Side-chain swaps in a nanobody against a bacterial KTSC domain-containing protein

The target was a KTSC domain-containing protein from bacteria.

Target sequence: MEMISVNSSHIEAIGYDEDKAVLIIEFLSGAAYEYYDIPSYMFDELMSADSKGTYANENLYKRLGQSRIR

Starting nanobody, numbered sequentially along the chain: QVQLVESGGGLVQAGGSLRLSCAVSGRDLSKSIIGWFRQAPGKEREFVATIIWRDGATLYADSVKGRFTISRDTAKNMVFLQMNSLKIEDTALYYCAVREKPTYRRLIRAEKYDYWGQGTQVTVSS

The predicted pose of the binder on its target:
Amino acid sequence: MEMISVNSSHIEAIGYDEDKAVLIIEFLSGAAYEYYDIPSYMFDELMSADSKGTYANENLYKRLGQSRIR
Amino acid sequence: QVQLVESGGGLVQAGGSLRLSCAVSGRDLSKSIIGWFRQAPGKEREFVATIIWRDGATLYADSVKGRFTISRDTAKNMVFLQMNSLKIEDTALYYCAVREKPTYRRLIRAEKYDYWGQGTQVTVSS
């Protein structure tokens, strides 16, 4: 999976598996999470957002379909 | 009309450094993704690094991670590749490429890039 390094106050990198519809966020803390059932337009919106942290907080962090993977 | 001009290539000893430049003209880059690719004789074109123009997000090939740094100068519409700790296997023709369609998927795929420069030769000697 291509993990793109981003400029954010708490996100280190973001990856997306289009075939599985899984989004991965690596945090500056060292933790990493998978988010399930993420359509490709949400990944593109996240990557184009002015604040990736704000977008993720509004659209990703509160979803039940997630798992910590590190 | 989009034009990409690479420069900064040359002959360098293994362990040395080079800085490549890519000047981009004829297009607003605000929604663009710019990448470096390379091709050695007899090999397929290989992804090196890419940068998302808007916010500076980056992706590197594993073979260059930690040694190469991609960067941009938004005022000059330029992209750079700082290449440190060069190895003989880094010898190749280095291409700058621009992708204008704003999807952030498959950034390593050369066929997704719309415009290409003519390349600058990097030769690393022992």

All structures and outcomes described here are computed predictions, and none was measured in a laboratory.

The first candidate made the swap K31->N in the starting nanobody, which served as the template (the best design so far). K31, in CDR1, had no steady contact with the target. Predicted binding was essentially unchanged, and the template was kept. N31 made no steady contact either, which probably explains why the swap mattered so little.

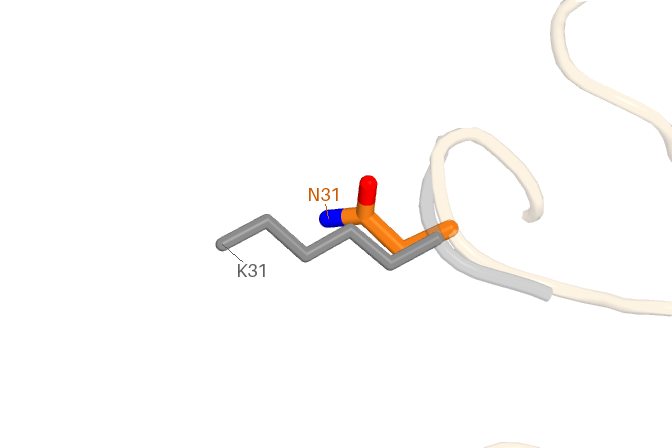
K31->N, with the old side chain in gray and the new one in orange; target residues, blue in these close-ups, are too distant to be drawn. Only one of the repeated predictions is pictured each time, with dashes for its possible hydrogen bonds; some don't hold up in repeat predictions, and the text doesn't count them.

The next candidate carried Y104->V + R106->F in CDR3. Y104 had packed against the target's F43, D44, M47 and S48 and made a backbone hydrogen bond to D44, while R106 had formed a salt bridge with target E18. This candidate ranked far worse. It could not be placed on the target with confidence. Valine is probably too small to cover the helical patch beneath the ring, and phenylalanine cannot pair with a carboxylate, but the two effects were not separated.

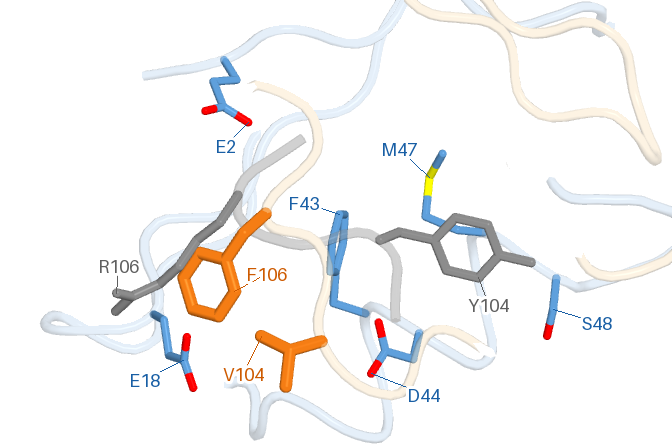
Y104->V + R106->F overlaid on the template's pose, with target E2, E18, F43, D44, M47 and S48.

A57->L enlarged a CDR2 residue that had rested against target V6. Predicted affinity decreased sharply. The leucine reached target I4 as well as V6, and the binder's Y104 gained a hydrogen bond to the backbone of target M47. However, binder R54 lost its salt bridge with target D50, and binder D55 lost its bonds to target N7 and K52. The added bulk seems to have displaced the loop's polar contacts.

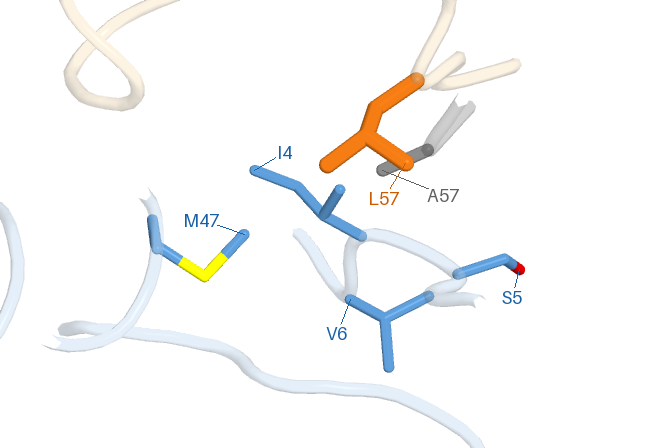
A57->L beside target I4, S5, V6 and M47.

In R54->K + T103->S, the CDR2 arginine had formed a salt bridge with target D50, and the CDR3 threonine had only grazed target D44. Predicted binding improved, and this candidate became the template. K54 kept the salt bridge and added a hydrogen bond to the backbone of target S48, whereas S103 remained marginal. The lysine, apparently able to serve both partners, was the likelier source of the gain, although it was not tested alone.

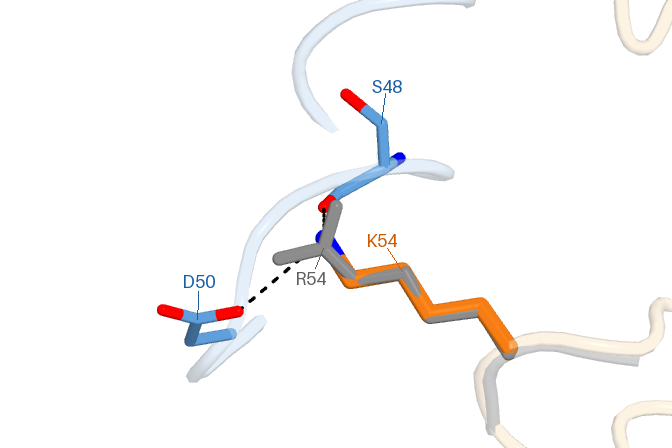
R54->K with target S48 and D50.

A57->S placed a hydroxyl on the CDR2 alanine that lay against target V6. The candidate ranked about level with the template and was not carried forward. Serine packed on V6 as alanine had. Taken with the leucine result, this suggested that size mattered more here than polarity.

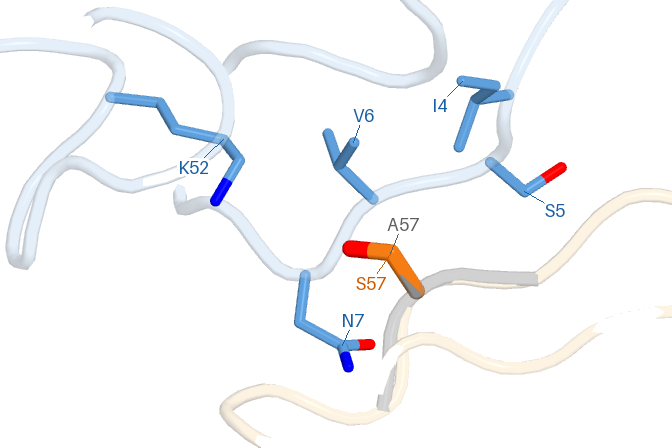
A57->S among target I4, S5, V6, N7 and K52.

K54->N + D55->S altered two adjacent CDR2 charges. K54 had bonded to the target's D50 and S48 backbone, and D55 had made a salt bridge with target K52 and a backbone hydrogen bond to N7. Predicted binding was greatly reduced. N54 had no steady partner, and S55 retained only the bond to N7. The short, neutral side chains had presumably given up a useful match to the opposite charges on the target's D50 and K52.

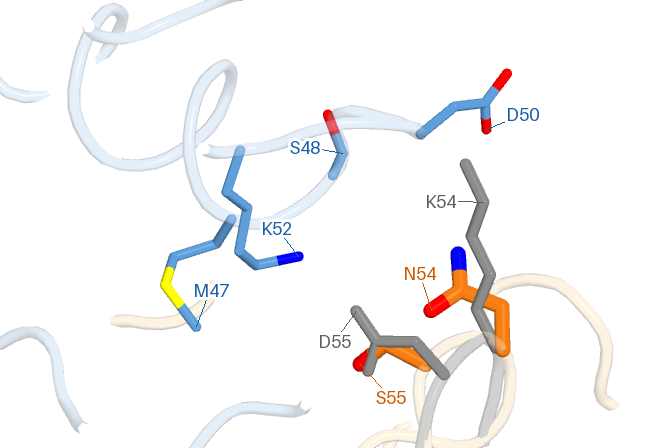
K54->N + D55->S near target M47, S48, D50 and K52.

Another candidate combined D55->S + Y104->F. The aspartate had engaged target N7 and K52, and the tyrosine had covered target F43, D44, M47 and S48. A large decrease in predicted affinity followed. F104 reproduced the tyrosine's packing and backbone hydrogen bond, but S55 lost the salt bridge and merely brushed N7, and binder K54 lost its bond to target S48. The contacts pointed to position 55, though a cost from removing the tyrosine hydroxyl could not be excluded.

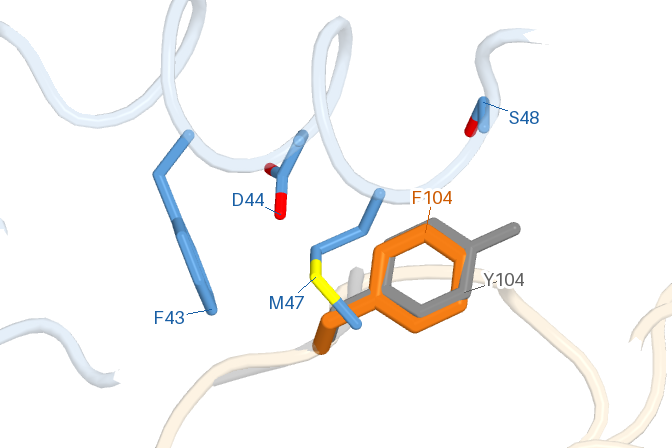
Y104->F against target F43, D44, M47 and S48.

S103->L + R106->E changed two CDR3 residues. S103 had scarcely touched target D44, while R106 in this template formed salt bridges with target E18 and D19. The pair ranked far below the template. L103 remained peripheral, but E106 brought a negative charge close to target E18, and the binder's R105 stopped packing on that residue. Repulsion in place of attraction was the most plausible cause.

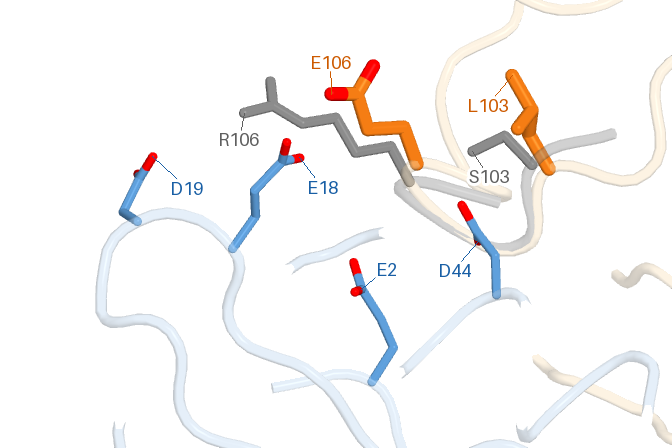
S103->L + R106->E with target E2, E18, D19 and D44.

Y104->A + L107->G shortened the CDR3 tyrosine lying on the target's F43–S48 helical patch and the leucine packed against target I4. Predicted binding was severely reduced, and no reliable binding mode emerged. The swaps removed much of the loop's nonpolar surface, and glycine may also have loosened its backbone. Their individual shares were unknown.

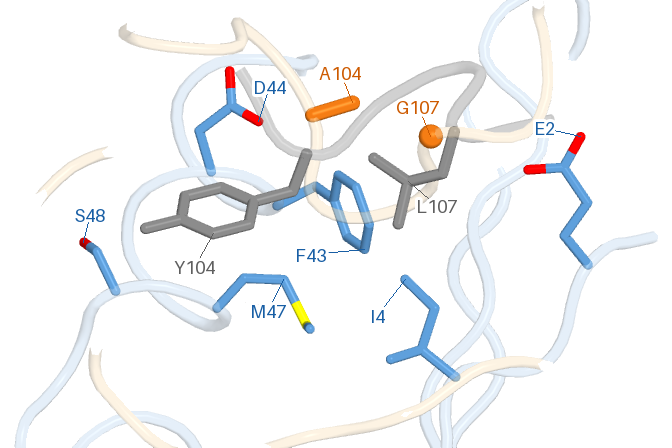
Y104->A + L107->G overlaid on the template's pose, with target E2, I4, F43, D44, M47 and S48.

I108->S replaced a CDR3 isoleucine that had packed against target E2. Predicted affinity increased, and the swap was carried into a new template. S108 hydrogen-bonded to E2 through both backbone and side chain, and the binder's R106 and L107 gained backbone hydrogen bonds to the same glutamate. A small polar residue apparently let the loop close around the carboxylate, to which an isoleucine side chain could offer no hydrogen bond.

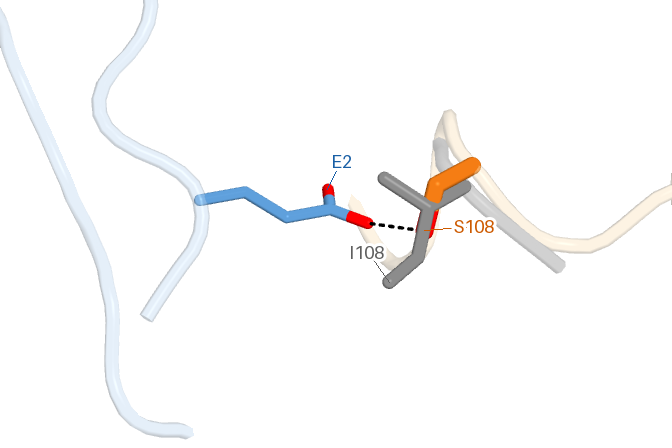
I108->S next to target E2.

L107->A trimmed the neighboring residue, which had packed on target I4 and made a backbone hydrogen bond to E2. The candidate ranked much worse. Alanine kept that bond but no longer reached I4. The binder's R106 also lost its backbone bond to target E2, and Y104 its packing on target D44, suggesting that the leucine helped to seat the whole loop.

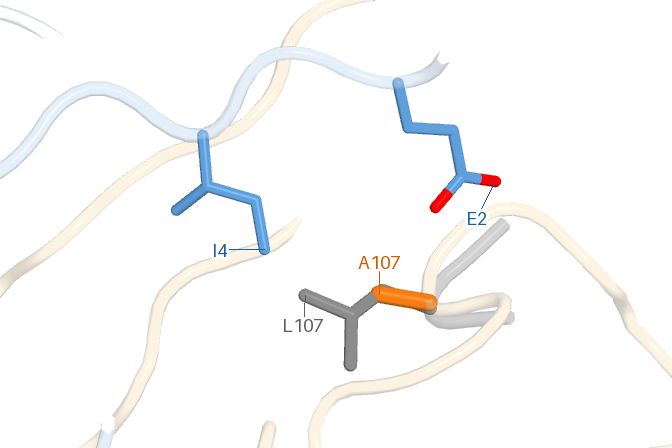
L107->A with target E2 and I4.

In I52->L + S108->T, the CDR2 isoleucine had lightly touched target I4 and M47, and the serine had made two kinds of hydrogen bond to target E2. Predicted binding was reduced. L52 grazed only M47. T108 packed on E2 and kept one hydrogen bond, but the backbone bonds from binder positions 106, 107 and 108 all disappeared. The extra methyl group may have crowded the glutamate, although the swap at 52 could also have contributed.

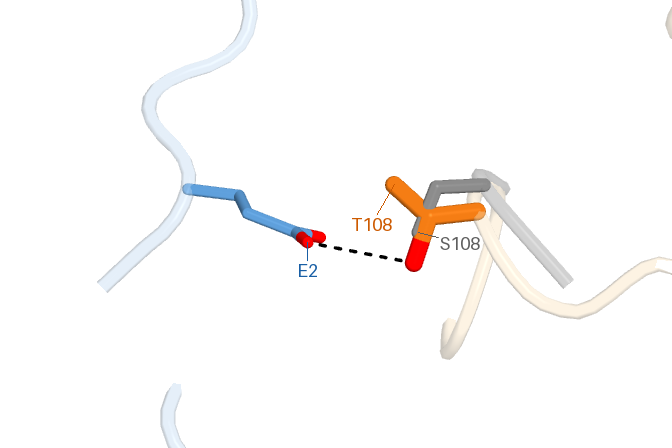
S108->T next to target E2.

A57->I introduced a branched side chain where the CDR2 alanine met target V6. Predicted affinity fell steeply. I57 packed on target I4 and M47 instead of V6, and binder L59 gained contact with I4. Meanwhile, binder K54 lost both target S48 and D50, and D55 lost its backbone bond to target N7. As with leucine, new nonpolar contacts seemed to come at the expense of the loop's alignment.

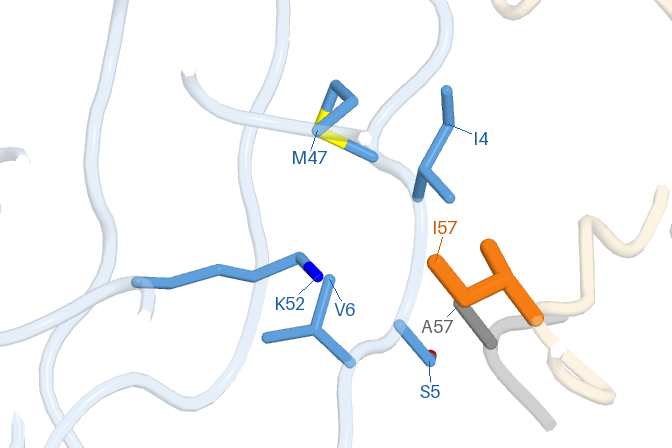
A57->I among target I4, S5, V6, M47 and K52.

S103->T restored the original residue at a CDR3 position that only skimmed target D44. Predicted binding stayed about the same, and the template retained serine. Threonine made equally little contact, which supported the view that K54 had supplied the earlier gain from R54->K + T103->S.

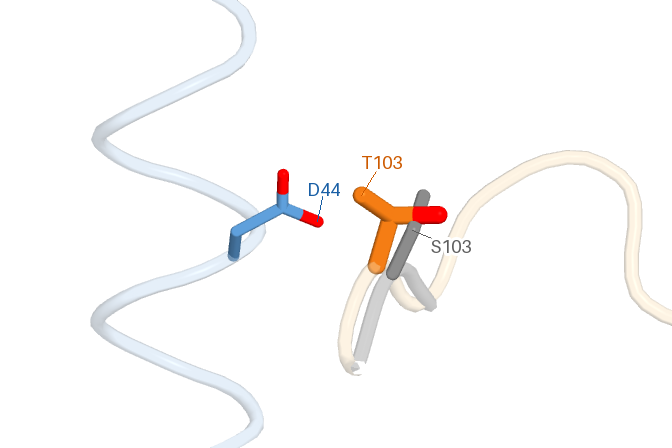
S103->T near target D44.

Y104->D exchanged the CDR3 ring that covered target F43, D44, M47 and S48 for a short acid. This candidate ranked far worse, and its position on the target was uncertain. Aspartate would leave F43 and M47 uncovered and put a like charge near D44. Of the residues tried at 104, only the aromatic ones had been seen to hold this patch.

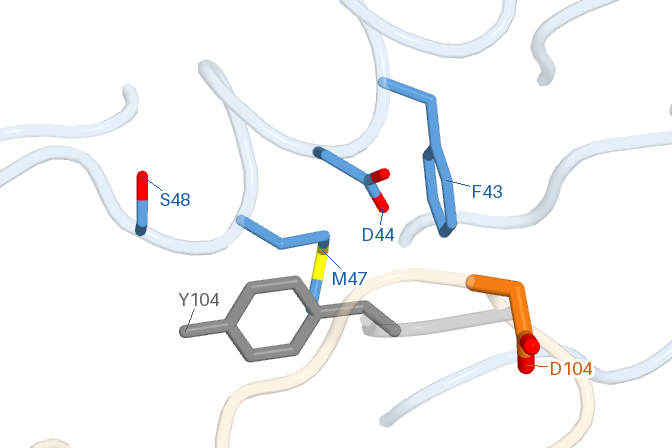
Y104->D overlaid on the template's pose, with target F43, D44, M47 and S48.

K54->Y + R105->Q changed one basic residue in each of CDR2 and CDR3. K54 had bonded to target S48 and D50. R105 had packed on target Y16, S40 and F43 and formed salt bridges with E18 and D44. Predicted affinity decreased. Y54 made a hydrogen bond to D50 and Q105 packed on Y16, E18 and F43, but all three salt bridges were gone. These neutral contacts probably compensated only in part, and neither swap could be blamed alone.

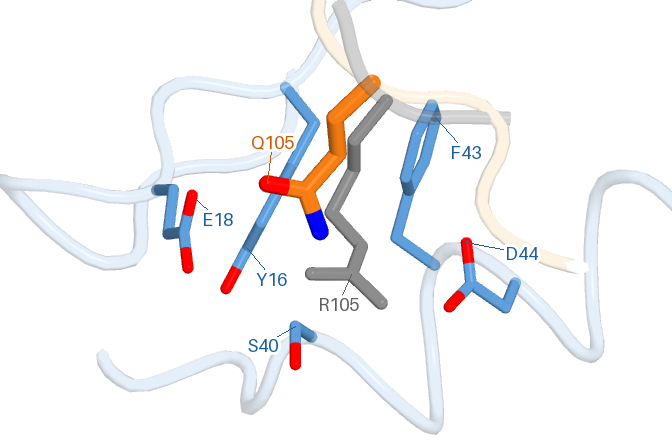
R105->Q with target Y16, E18, S40, F43 and D44.

L59->S replaced a CDR2 leucine that had packed against target E2. The result was a large reduction in predicted binding. S59 hydrogen-bonded to the backbone of target M3 and packed on I4, but the contact with E2 was lost, as was the backbone bond from binder R106 to E2. The leucine may have held the glutamate in position for CDR3.

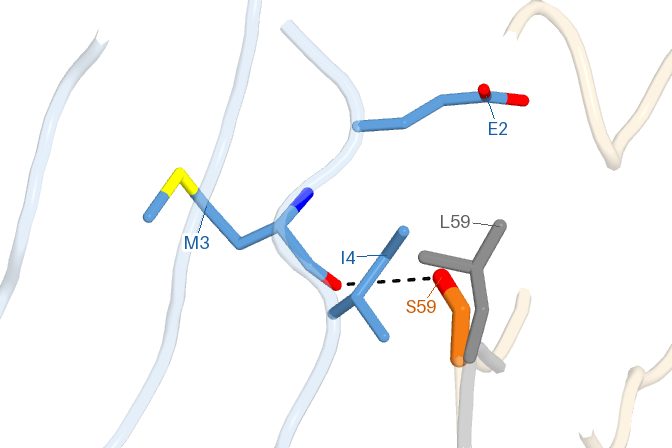
L59->S with target E2, M3 and I4.

D28->T + K101->V removed one charge from CDR1 and one from CDR3, and neither residue had been in steady contact with the target. The candidate ranked better and became the template. T28 and V101 made no steady contacts either, so the interface did not explain the gain or show which swap produced it.

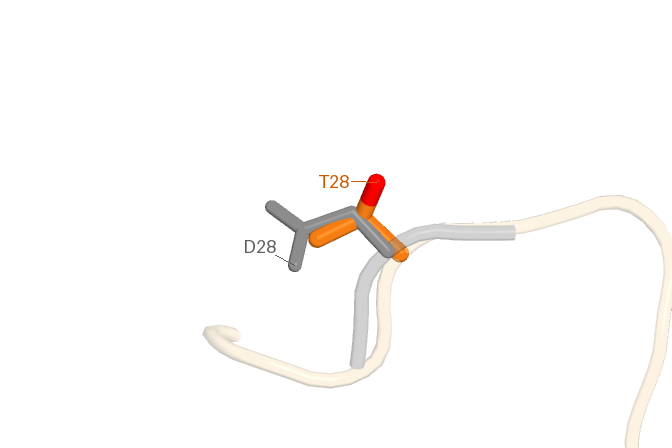
D28->T, with no target residue close enough to be drawn.

P102->T + D114->H altered two CDR3 residues. The proline had just touched target D44, and the aspartate had no steady partner on the target. Predicted binding was effectively unchanged, so the swaps were not adopted. Neither new residue engaged the target steadily, consistent with both positions lying outside the main interface.

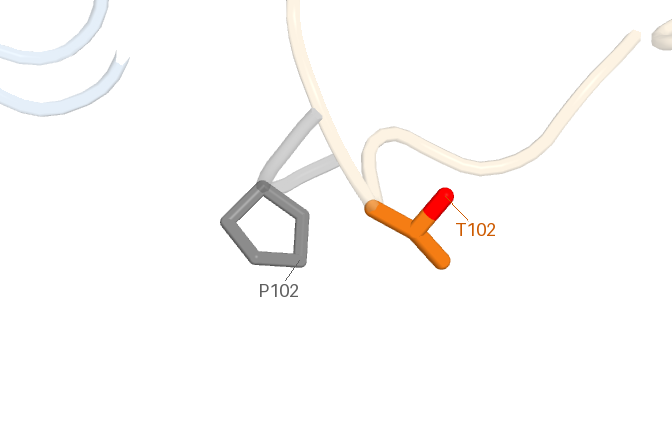
P102->T, with no target residue close enough to be drawn.

The best design overall carried D28->T + R54->K + K101->V + T103->S + I108->S. It ranked far better than the starting nanobody, and its interface was predicted with confidence.

Final sequence: QVQLVESGGGLVQAGGSLRLSCAVSGRTLSKSIIGWFRQAPGKEREFVATIIWKDGATLYADSVKGRFTISRDTAKNMVFLQMNSLKIEDTALYYCAVREVPSYRRLSRAEKYDYWGQGTQVTVSS

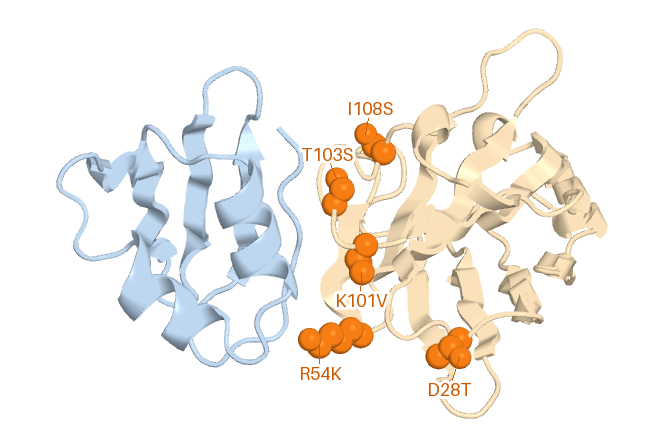
The final complex, with the target in pale blue, the binder in pale orange and the side chains that differ from the start as orange spheres.

In CDR3, the predictions favored an aromatic ring at 104, with tyrosine retained, on the target's F43, D44, M47 and S48. They also favored arginines at 105 and 106 facing the target's acidic E18 and D44, leucine at 107 against target I4, and serine at 108, where the loop could hydrogen-bond to target E2. In CDR2, they favored lysine at 54 for target D50 and S48, aspartate at 55 for target K52 and N7, alanine or serine at 57 against target V6, and leucine at 59 beside target E2. Binder T58 paired backbone to backbone with target S5 but was never varied. The changes to avoid, by these predictions, were bulk at 57, smaller residues at 59 or 107, loss of the ring at 104 and, on the evidence of paired swaps, neutralizing or reversing the charges that complemented the target.